# A nanobody against a Pab87-related C-terminal domain

The target is a bacterial protein annotated as containing a peptidase S12 Pab87-related C-terminal domain.

Target sequence: MRIDSKIYDAYVGQYELAPDFIITVSKEDNRLVAQAPGHPKIELLPESEIEFFVKEYDAQIMFVWSRNGEVTHSTIRLNGREAQAKKIK

The site spans several strands, their connecting loops and a short helical segment. The binder is a 114-residue nanobody.

Starting binder: QVQLVESGGGLVQVGGSLRLSCVVSGSDFDYFLEGWYRQAPGKRREMVADIFLGVTKNYAGSVKGRFTISRDNAKKTSYLQMNNVKPEDTGVYYCRLLLGDDYWGQGTQVTVSS

Backbone model:
Amino acid sequence: MRIDSKIYDAYVGQYELAPDFIITVSKEDNRLVAQAPGHPKIELLPESEIEFFVKEYDAQIMFVWSRNGEVTHSTIRLNGREAQAKKIK
Amino acid sequence: QVQLVESGGGLVQVGGSLRLSCVVSGSDFDYFLEGWYRQAPGKRREMVADIFLGVTKNYAGSVKGRFTISRDNAKKTSYLQMNNVKPEDTGVYYCRLLLGDDYWGQGTQVTVSS
Repeated sequence: MRIDSKIYDAYVGQYELAPDFIITVSKEDNRLVAQAPGHPKIELLPESEIEFFVKEYDAQIMFVWSRNGEVTHSTIRLNGREAQAKKIK
Repeated sequence: QVQLVESGGGLVQVGGSLRLSCVVSGSDFDYFLEGWYRQAPGKRREMVADIFLGVTKNYAGSVKGRFTISRDNAKKTSYLQMNNVKPEDTGVYYCRLLLGDDYWGQGTQVTVSS
């Protein structure tokens, strides 16, 4: 599935899973990339305009938009478990 | 109710080895982050080793090549193998699991003696 990568600009930022564990989402060559502290970068592949998956893992991330047109957090899912990661930057 | 029970701490000679264990109960063994942290007297708690999404591993530079994090899914246990220990490895070691909520063990003391 191909998505217009301009929407990715809204997803770029830092997402807090814990105060000392913050996931960085960035845009590289029209691809969306996530990175945990000290871990390799992971490409996020689109399932929709808001939901992305990781090819080698059973993991997904969904970006959540506010009524004001801003991304406020993401929901990260692993094997049926969910966590919220607040967008802090 | 997730519980973390740490064991294996104690006194170890410089250059020796020690294996820490963290047995997990009350949850499935799928975590966003699993890790070991330590705190020496007068210092902040620091990451020693972690596993992200059950797949990728990261180590603090000071322990790389000497410590190994691993897991046994059947026993729901995280391990920290400490080899070639140094005096600066002395501290309280905590296991950590992040699965929505952030869970920490009570800590186990490791003391490296010369």

Every structure and binding effect here, however plausible, is a prediction rather than a measurement. Residues are numbered sequentially along each chain, not by an antibody scheme. All swaps are in the binder, and each candidate is built on the baseline, the best design up to that point.

## CDR1 and CDR2 on the target's strands and loops

The first candidate swaps F to Y at position 32 and K to L at 57. F32 lies against the target's I76, R77, L78, E82 and A83, while K57 grazes its H39. The pair is predicted to reduce affinity. Y32 hydrogen-bonds to the target backbone at I76, R81 and A83, but loses packing with R77 and E82. Burying a hydroxyl may cost more than those bonds repay, although L57 could also contribute.

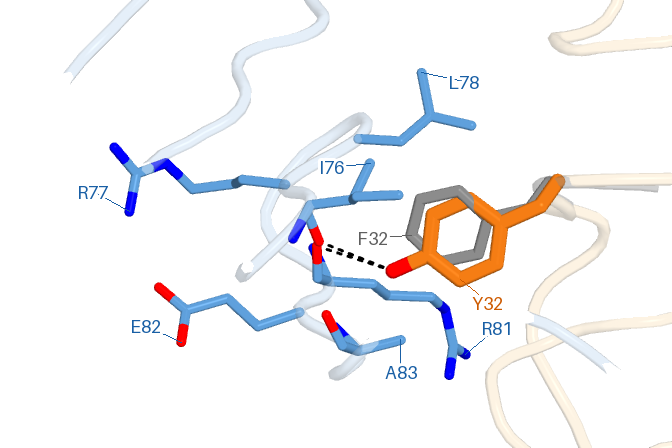
F to Y at position 32 beside target I76, R77, L78, R81, E82 and A83, with the old side chain gray, the new one orange and target residues blue. The close-ups each come from a single predicted structure, whose polar contacts are dashed; the discussion ignores those that don't recur across predictions.

Next come D to L at position 50 and L to F at 53. D50 hydrogen-bonds to the target's H39, and L53 brushes its I42, Y57 and L78. The prediction places this candidate below the baseline. F53 settles against target Y57 and L78, but leucine cannot replace the bond to H39, a plausible source of the loss.

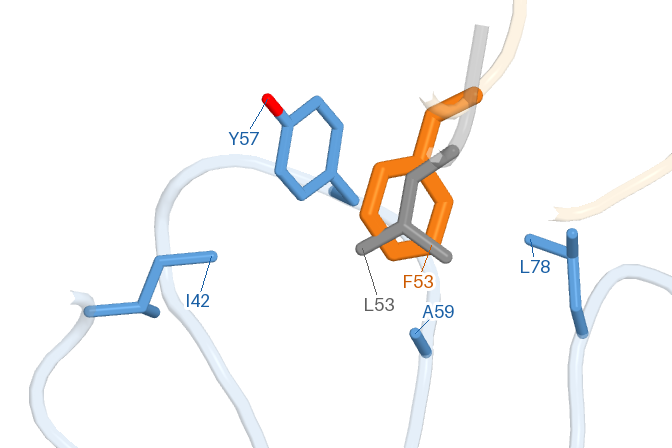
L to F at position 53, near target I42, Y57, A59 and L78.

Another candidate swaps D to S at position 30, which hydrogen-bonds to the target's N79, and L to Y at 33, which rests on its F21. Together they produce a predicted loss in binding. Y33 still meets F21, but S30 gives up N79 and bonds to target R81 through its backbone. Binder R96 also loses its salt bridge to target D20, and either loss could matter.

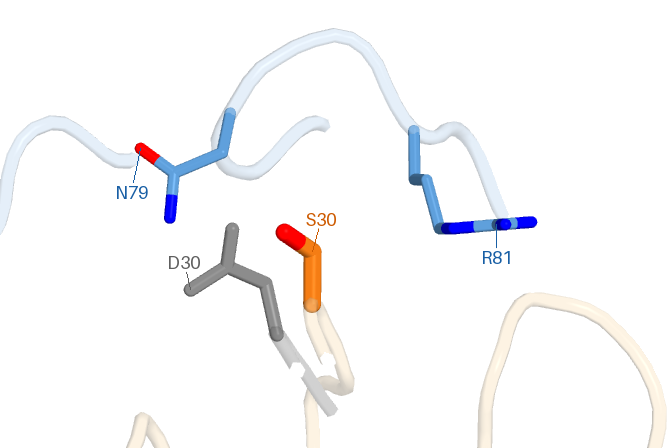
D to S at position 30, near target N79 and R81.

Now consider V to R at position 55 and L to F at 99. V55 contacts the target's Y57, while L99 only skims its R81 and E82. Affinity is estimated to be higher than the baseline's, so both swaps carry forward. R55 keeps Y57 and adds a salt bridge and a hydrogen bond to target E56, while F99 spreads across target L78, R81, E82 and A83. Charge pairing and extra buried surface may both help.

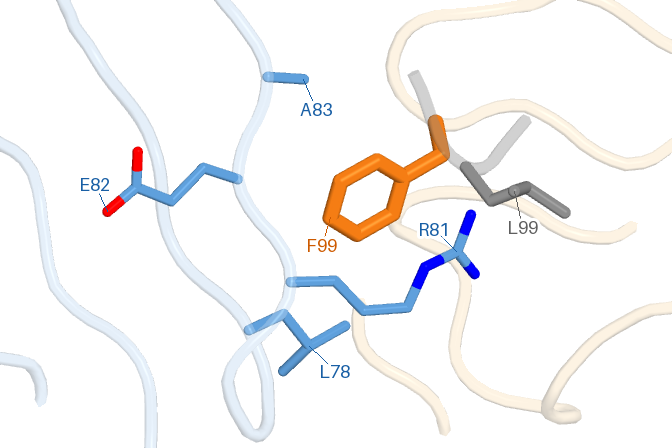
L to F at position 99, against target L78, R81, E82 and A83.

## Around target N79, R81 and H39

The next swaps are D to N at position 30, which bonds to the target's N79 and R81, and I to S at 51, at the fringe of its H39. Predicted binding comes out much weaker. N30 loses the hydrogen bond to N79, perhaps because an amide is a poorer acceptor than a carboxylate. S51 changes no contact, but might weaken the nanobody's own core.

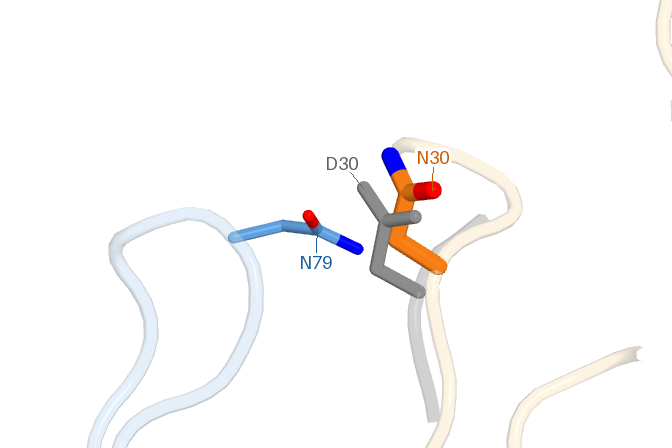
D to N at position 30, beside target N79.

Two side chains then shrink: Y to A at position 31 and T to S at 56. Y31 leans on the target's R81, while T56 hydrogen-bonds to its H39 and touches P40. The complex is likely tighter, and this candidate becomes the baseline. S56 retains the bonds to H39, A31 makes little contact, and binder F32 shifts from target L17 toward R77 and E82. These contacts do not readily explain the gain.

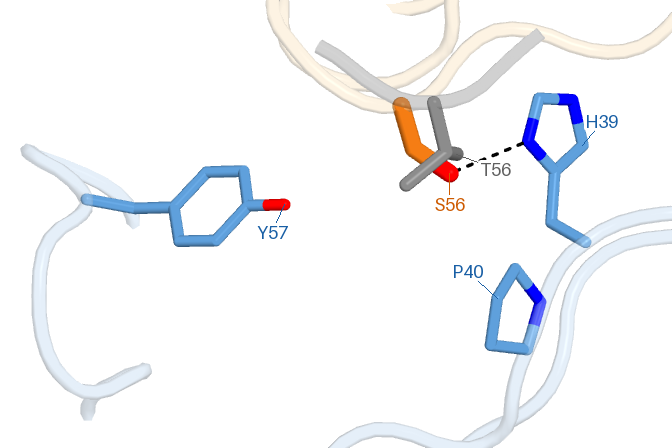
T to S at position 56, near target H39, P40 and Y57.

A further candidate swaps D to R at position 28, lightly touching the target's R81, and L to D at 33, against its F21. It is classed as strongly affinity-reducing in the prediction, and yields no reliable bound arrangement. Plausibly, R28 repels R81, or D33 puts charge where a nonpolar surface is needed.

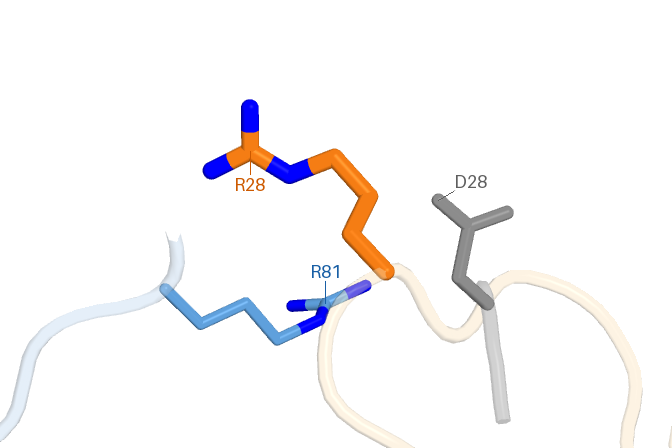
D to R at position 28 near target R81, with the variant overlaid on the earlier design's pose.

## Around target D20 and F21

Next are D to Q at position 50, the partner of target H39, and R to N at 96, the salt-bridge partner of target D20. This pair falls far below the baseline in predicted binding. Q50 preserves a bond to H39, whereas N96 has no lasting target contact, which suggests the missing charge pair is costly.

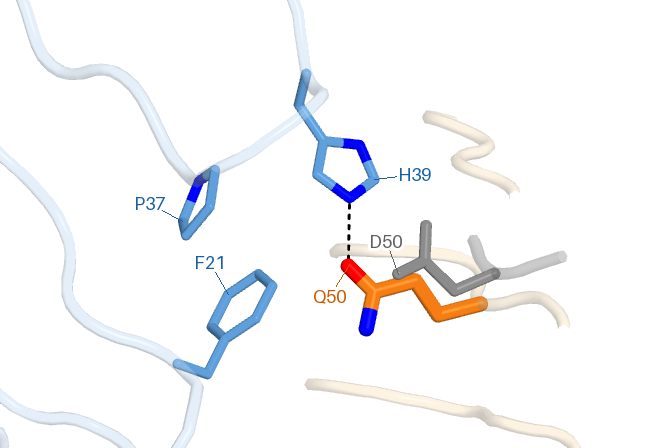
D to Q at position 50, near target F21, P37 and H39.

The following candidate swaps L to R at position 33, on the target's F21, and F to A at 52, nestled among its F21, I23, A36 and H39. Introducing them produces a large predicted loss. R33 gains a salt bridge to target D20, but A52 reaches only H39. The new charge pair probably cannot compensate for an emptied hydrophobic pocket.

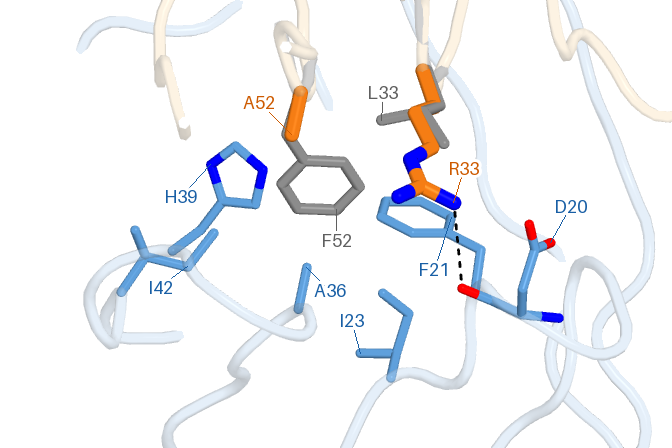
F to A at position 52 and L to R at 33, with target D20, F21, I23, A36, H39 and I42.

In CDR3, the swaps are L to S at position 98 and D to P at 102. L98 covers the target's L17, A18 and F21, while D102 sits near the like-charged target D20. Estimated affinity is far lower. S98 retains only F21, and P102 just brushes A18. Lost nonpolar contact, or a loop constrained by proline, likely outweighs any relief from repulsion.

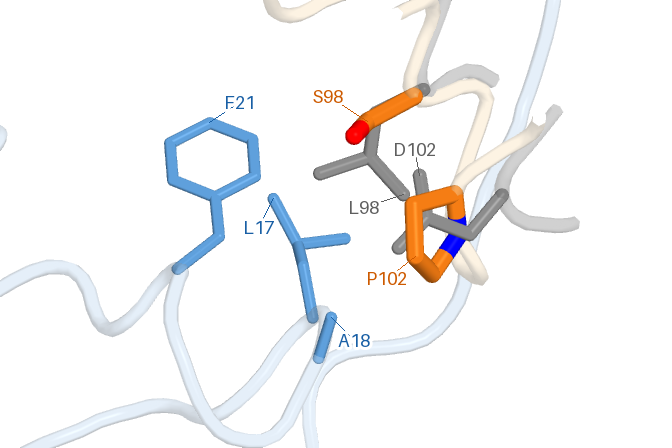
L to S at position 98 and D to P at 102, near target L17, A18 and F21.

## The H39 loop and the R81 strand

Now take D to W at position 28, on the edge of target R81, and S to V at 56, hydrogen-bonded to target H39. Binding comes out much weaker in the model, and the nanobody docks differently. W28 lands among target Q35, A36, H39, P40, I42 and Y57, while V56 leaves the interface. Losing the hydroxyl may release H39, or tryptophan may favor the other arrangement.

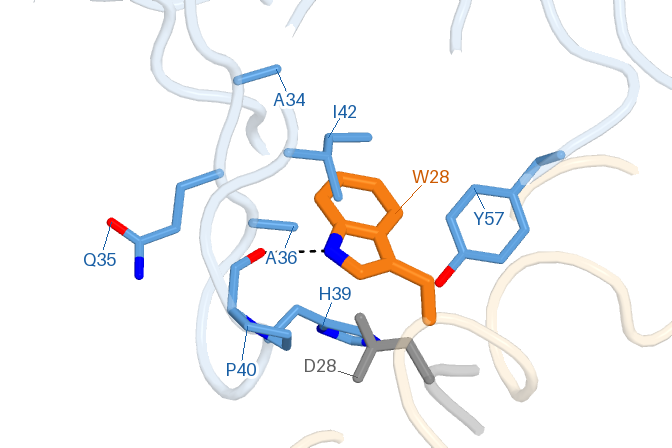
D to W at position 28 among target A34, Q35, A36, H39, P40, I42 and Y57, with the old binder overlaid on the new pose.

Another pair is D to W at position 30, bonded to target N79, and G to F at 100, just within reach of target L17 and A83. The predicted complex is far looser, with no dependable placement of the binder. Both rings may be too bulky for these loop positions.

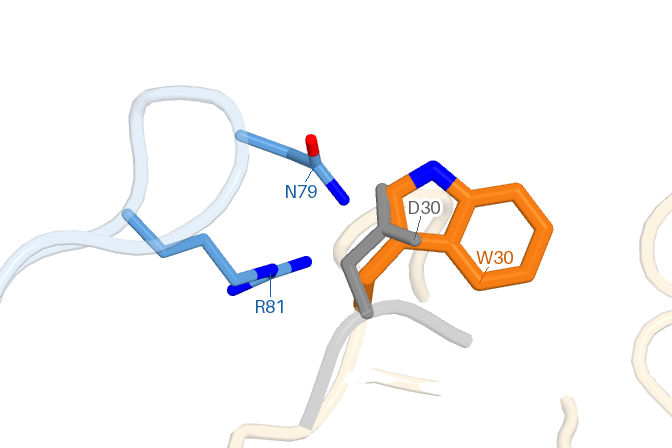
D to W at position 30 near target N79 and R81, with the variant overlaid on the earlier design's pose.

G to F at position 100 is then combined with D to H at 50, the partner of target H39. The predicted effect is a sharp reduction in affinity. H50 still bonds to H39 and F100 meets target A83, so the contacts offer little explanation. Both F100 candidates fare badly, hinting that CDR3 needs glycine's flexibility.

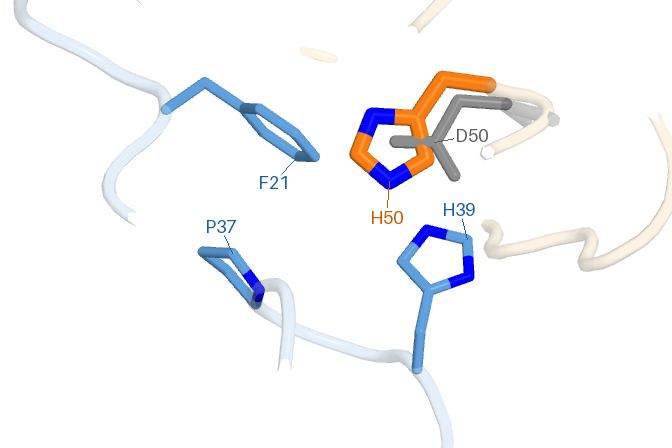
D to H at position 50, near target F21, P37 and H39.

D to Q at position 50, facing target H39, returns alongside F to A at 99, which now rests on target R81. The prediction places this candidate about level with the baseline, which stays unchanged. Q50 keeps the hydrogen bond and A99 still touches R81. Unless the effects cancel, both swaps are tolerated, pointing to position 96 for the earlier Q50 candidate's loss.

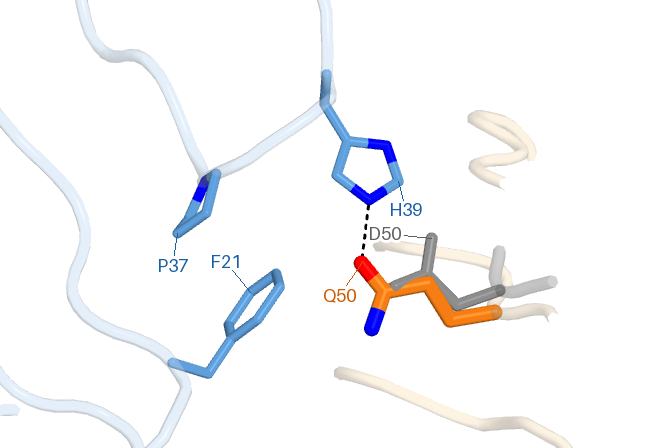
D to Q at position 50, with target F21, P37 and H39.

The next candidate swaps R to M at position 96, paired with target D20, and F to L at 99, on target R81. These produce a predicted loss in binding. L99 keeps its contact, but M96 has no steady partner, again implicating the salt bridge.

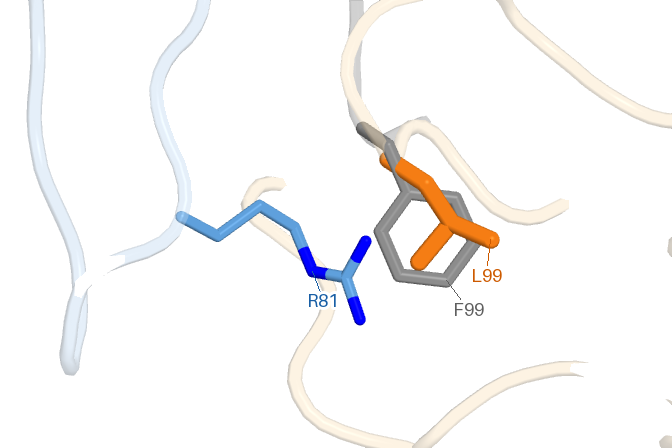
F to L at position 99, beside target R81.

The partners of target H39 and D20 then change together: D to W at position 50 and R to P at 96. Affinity is estimated to be far lower, and no convincing complex emerges. Proline cannot pair with D20 and may distort the binder's strand, while tryptophan may crowd H39.

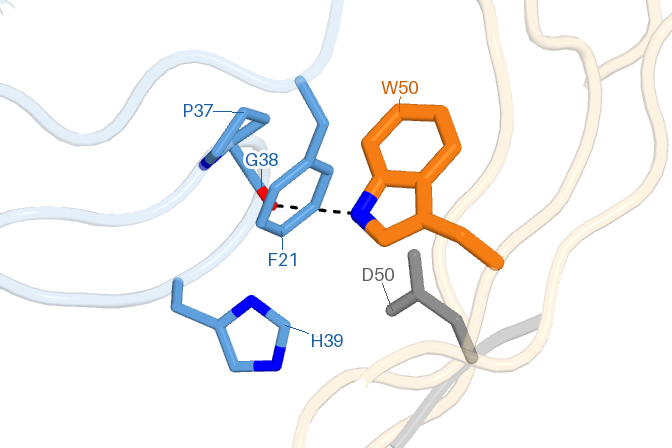
D to W at position 50, near target F21, P37, G38 and H39.

## Around target I76 and L78

Next come L to V at position 33, on target F21, and L to Y at 53, against target Y57 and L78. Modelled binding comes out much weaker. V33 still meets F21 and Y53 adds target A59, but binder D30 and F32 lose some packing. The larger ring may displace CDR1, or valine may fit F21 less well.

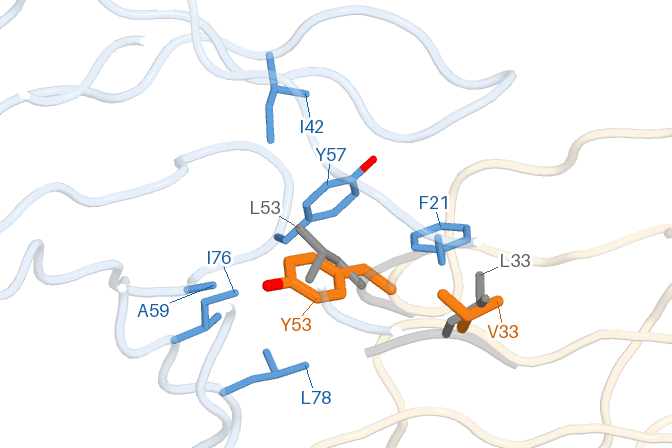
L to Y at position 53 and L to V at 33, with target F21, I42, Y57, A59, I76 and L78.

Then consider F to I at position 32 and G to L at 54. F32 spans target I76, R77, L78, E82 and A83, while G54 has no regular contact. The complex is likely tighter, and both swaps are kept. I32 fits against target L17 and I76, L54 covers L78, and binder F99 regains L78. The two aliphatic side chains may share this hydrophobic surface better than one ring does.

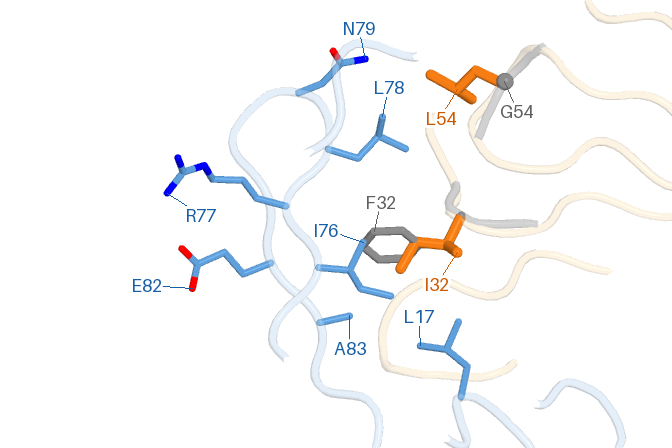
F to I at position 32 and G to L at 54, with target L17, I76, R77, L78, N79, E82 and A83.

## What the target favors

This last candidate is the best overall. It carries A31, I32, L54, R55, S56 and F99, and is predicted to bind far better than the starting design, with a confidently modelled interface.

Final binder: QVQLVESGGGLVQVGGSLRLSCVVSGSDFDAILEGWYRQAPGKRREMVADIFLLRSKNYAGSVKGRFTISRDNAKKTSYLQMNNVKPEDTGVYYCRLLFGDDYWGQGTQVTVSS

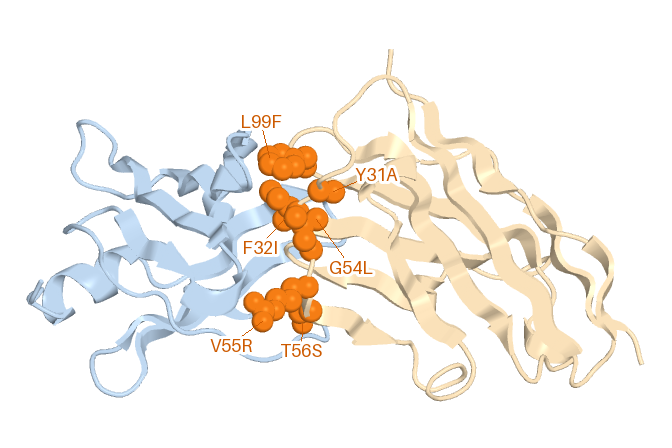
The final complex, with the target pale blue, the binder pale orange and side chains that differ from the start as orange spheres.

Because the swaps come in pairs, individual preferences remain inferences. The predictions favor a hydrophobic center: binder F52 in the pocket of target F21, I23, A36 and H39, L33 on F21, and L98 over L17, A18 and F21. Aliphatic side chains at positions 32, 53 and 54 suit target I76, Y57 and L78, respectively.

Around that center, they favor binder R96 opposite target D20, D30 beside N79, and R55 near E56, although the last salt bridge is absent from the final model. Target H39 is best served by a small hydroxyl side chain at position 56 and a hydrogen-bonding D or Q at 50. Position 31 can be small, and 99 appears to accept alanine as well as phenylalanine.

The predictions argue against shrinking positions 52 or 98, removing the charge at 96, replacing L33, or placing aromatic rings at 28, 30, 50, 53 or 100. An added hydrogen bond or salt bridge is not expected to make up for lost hydrophobic packing.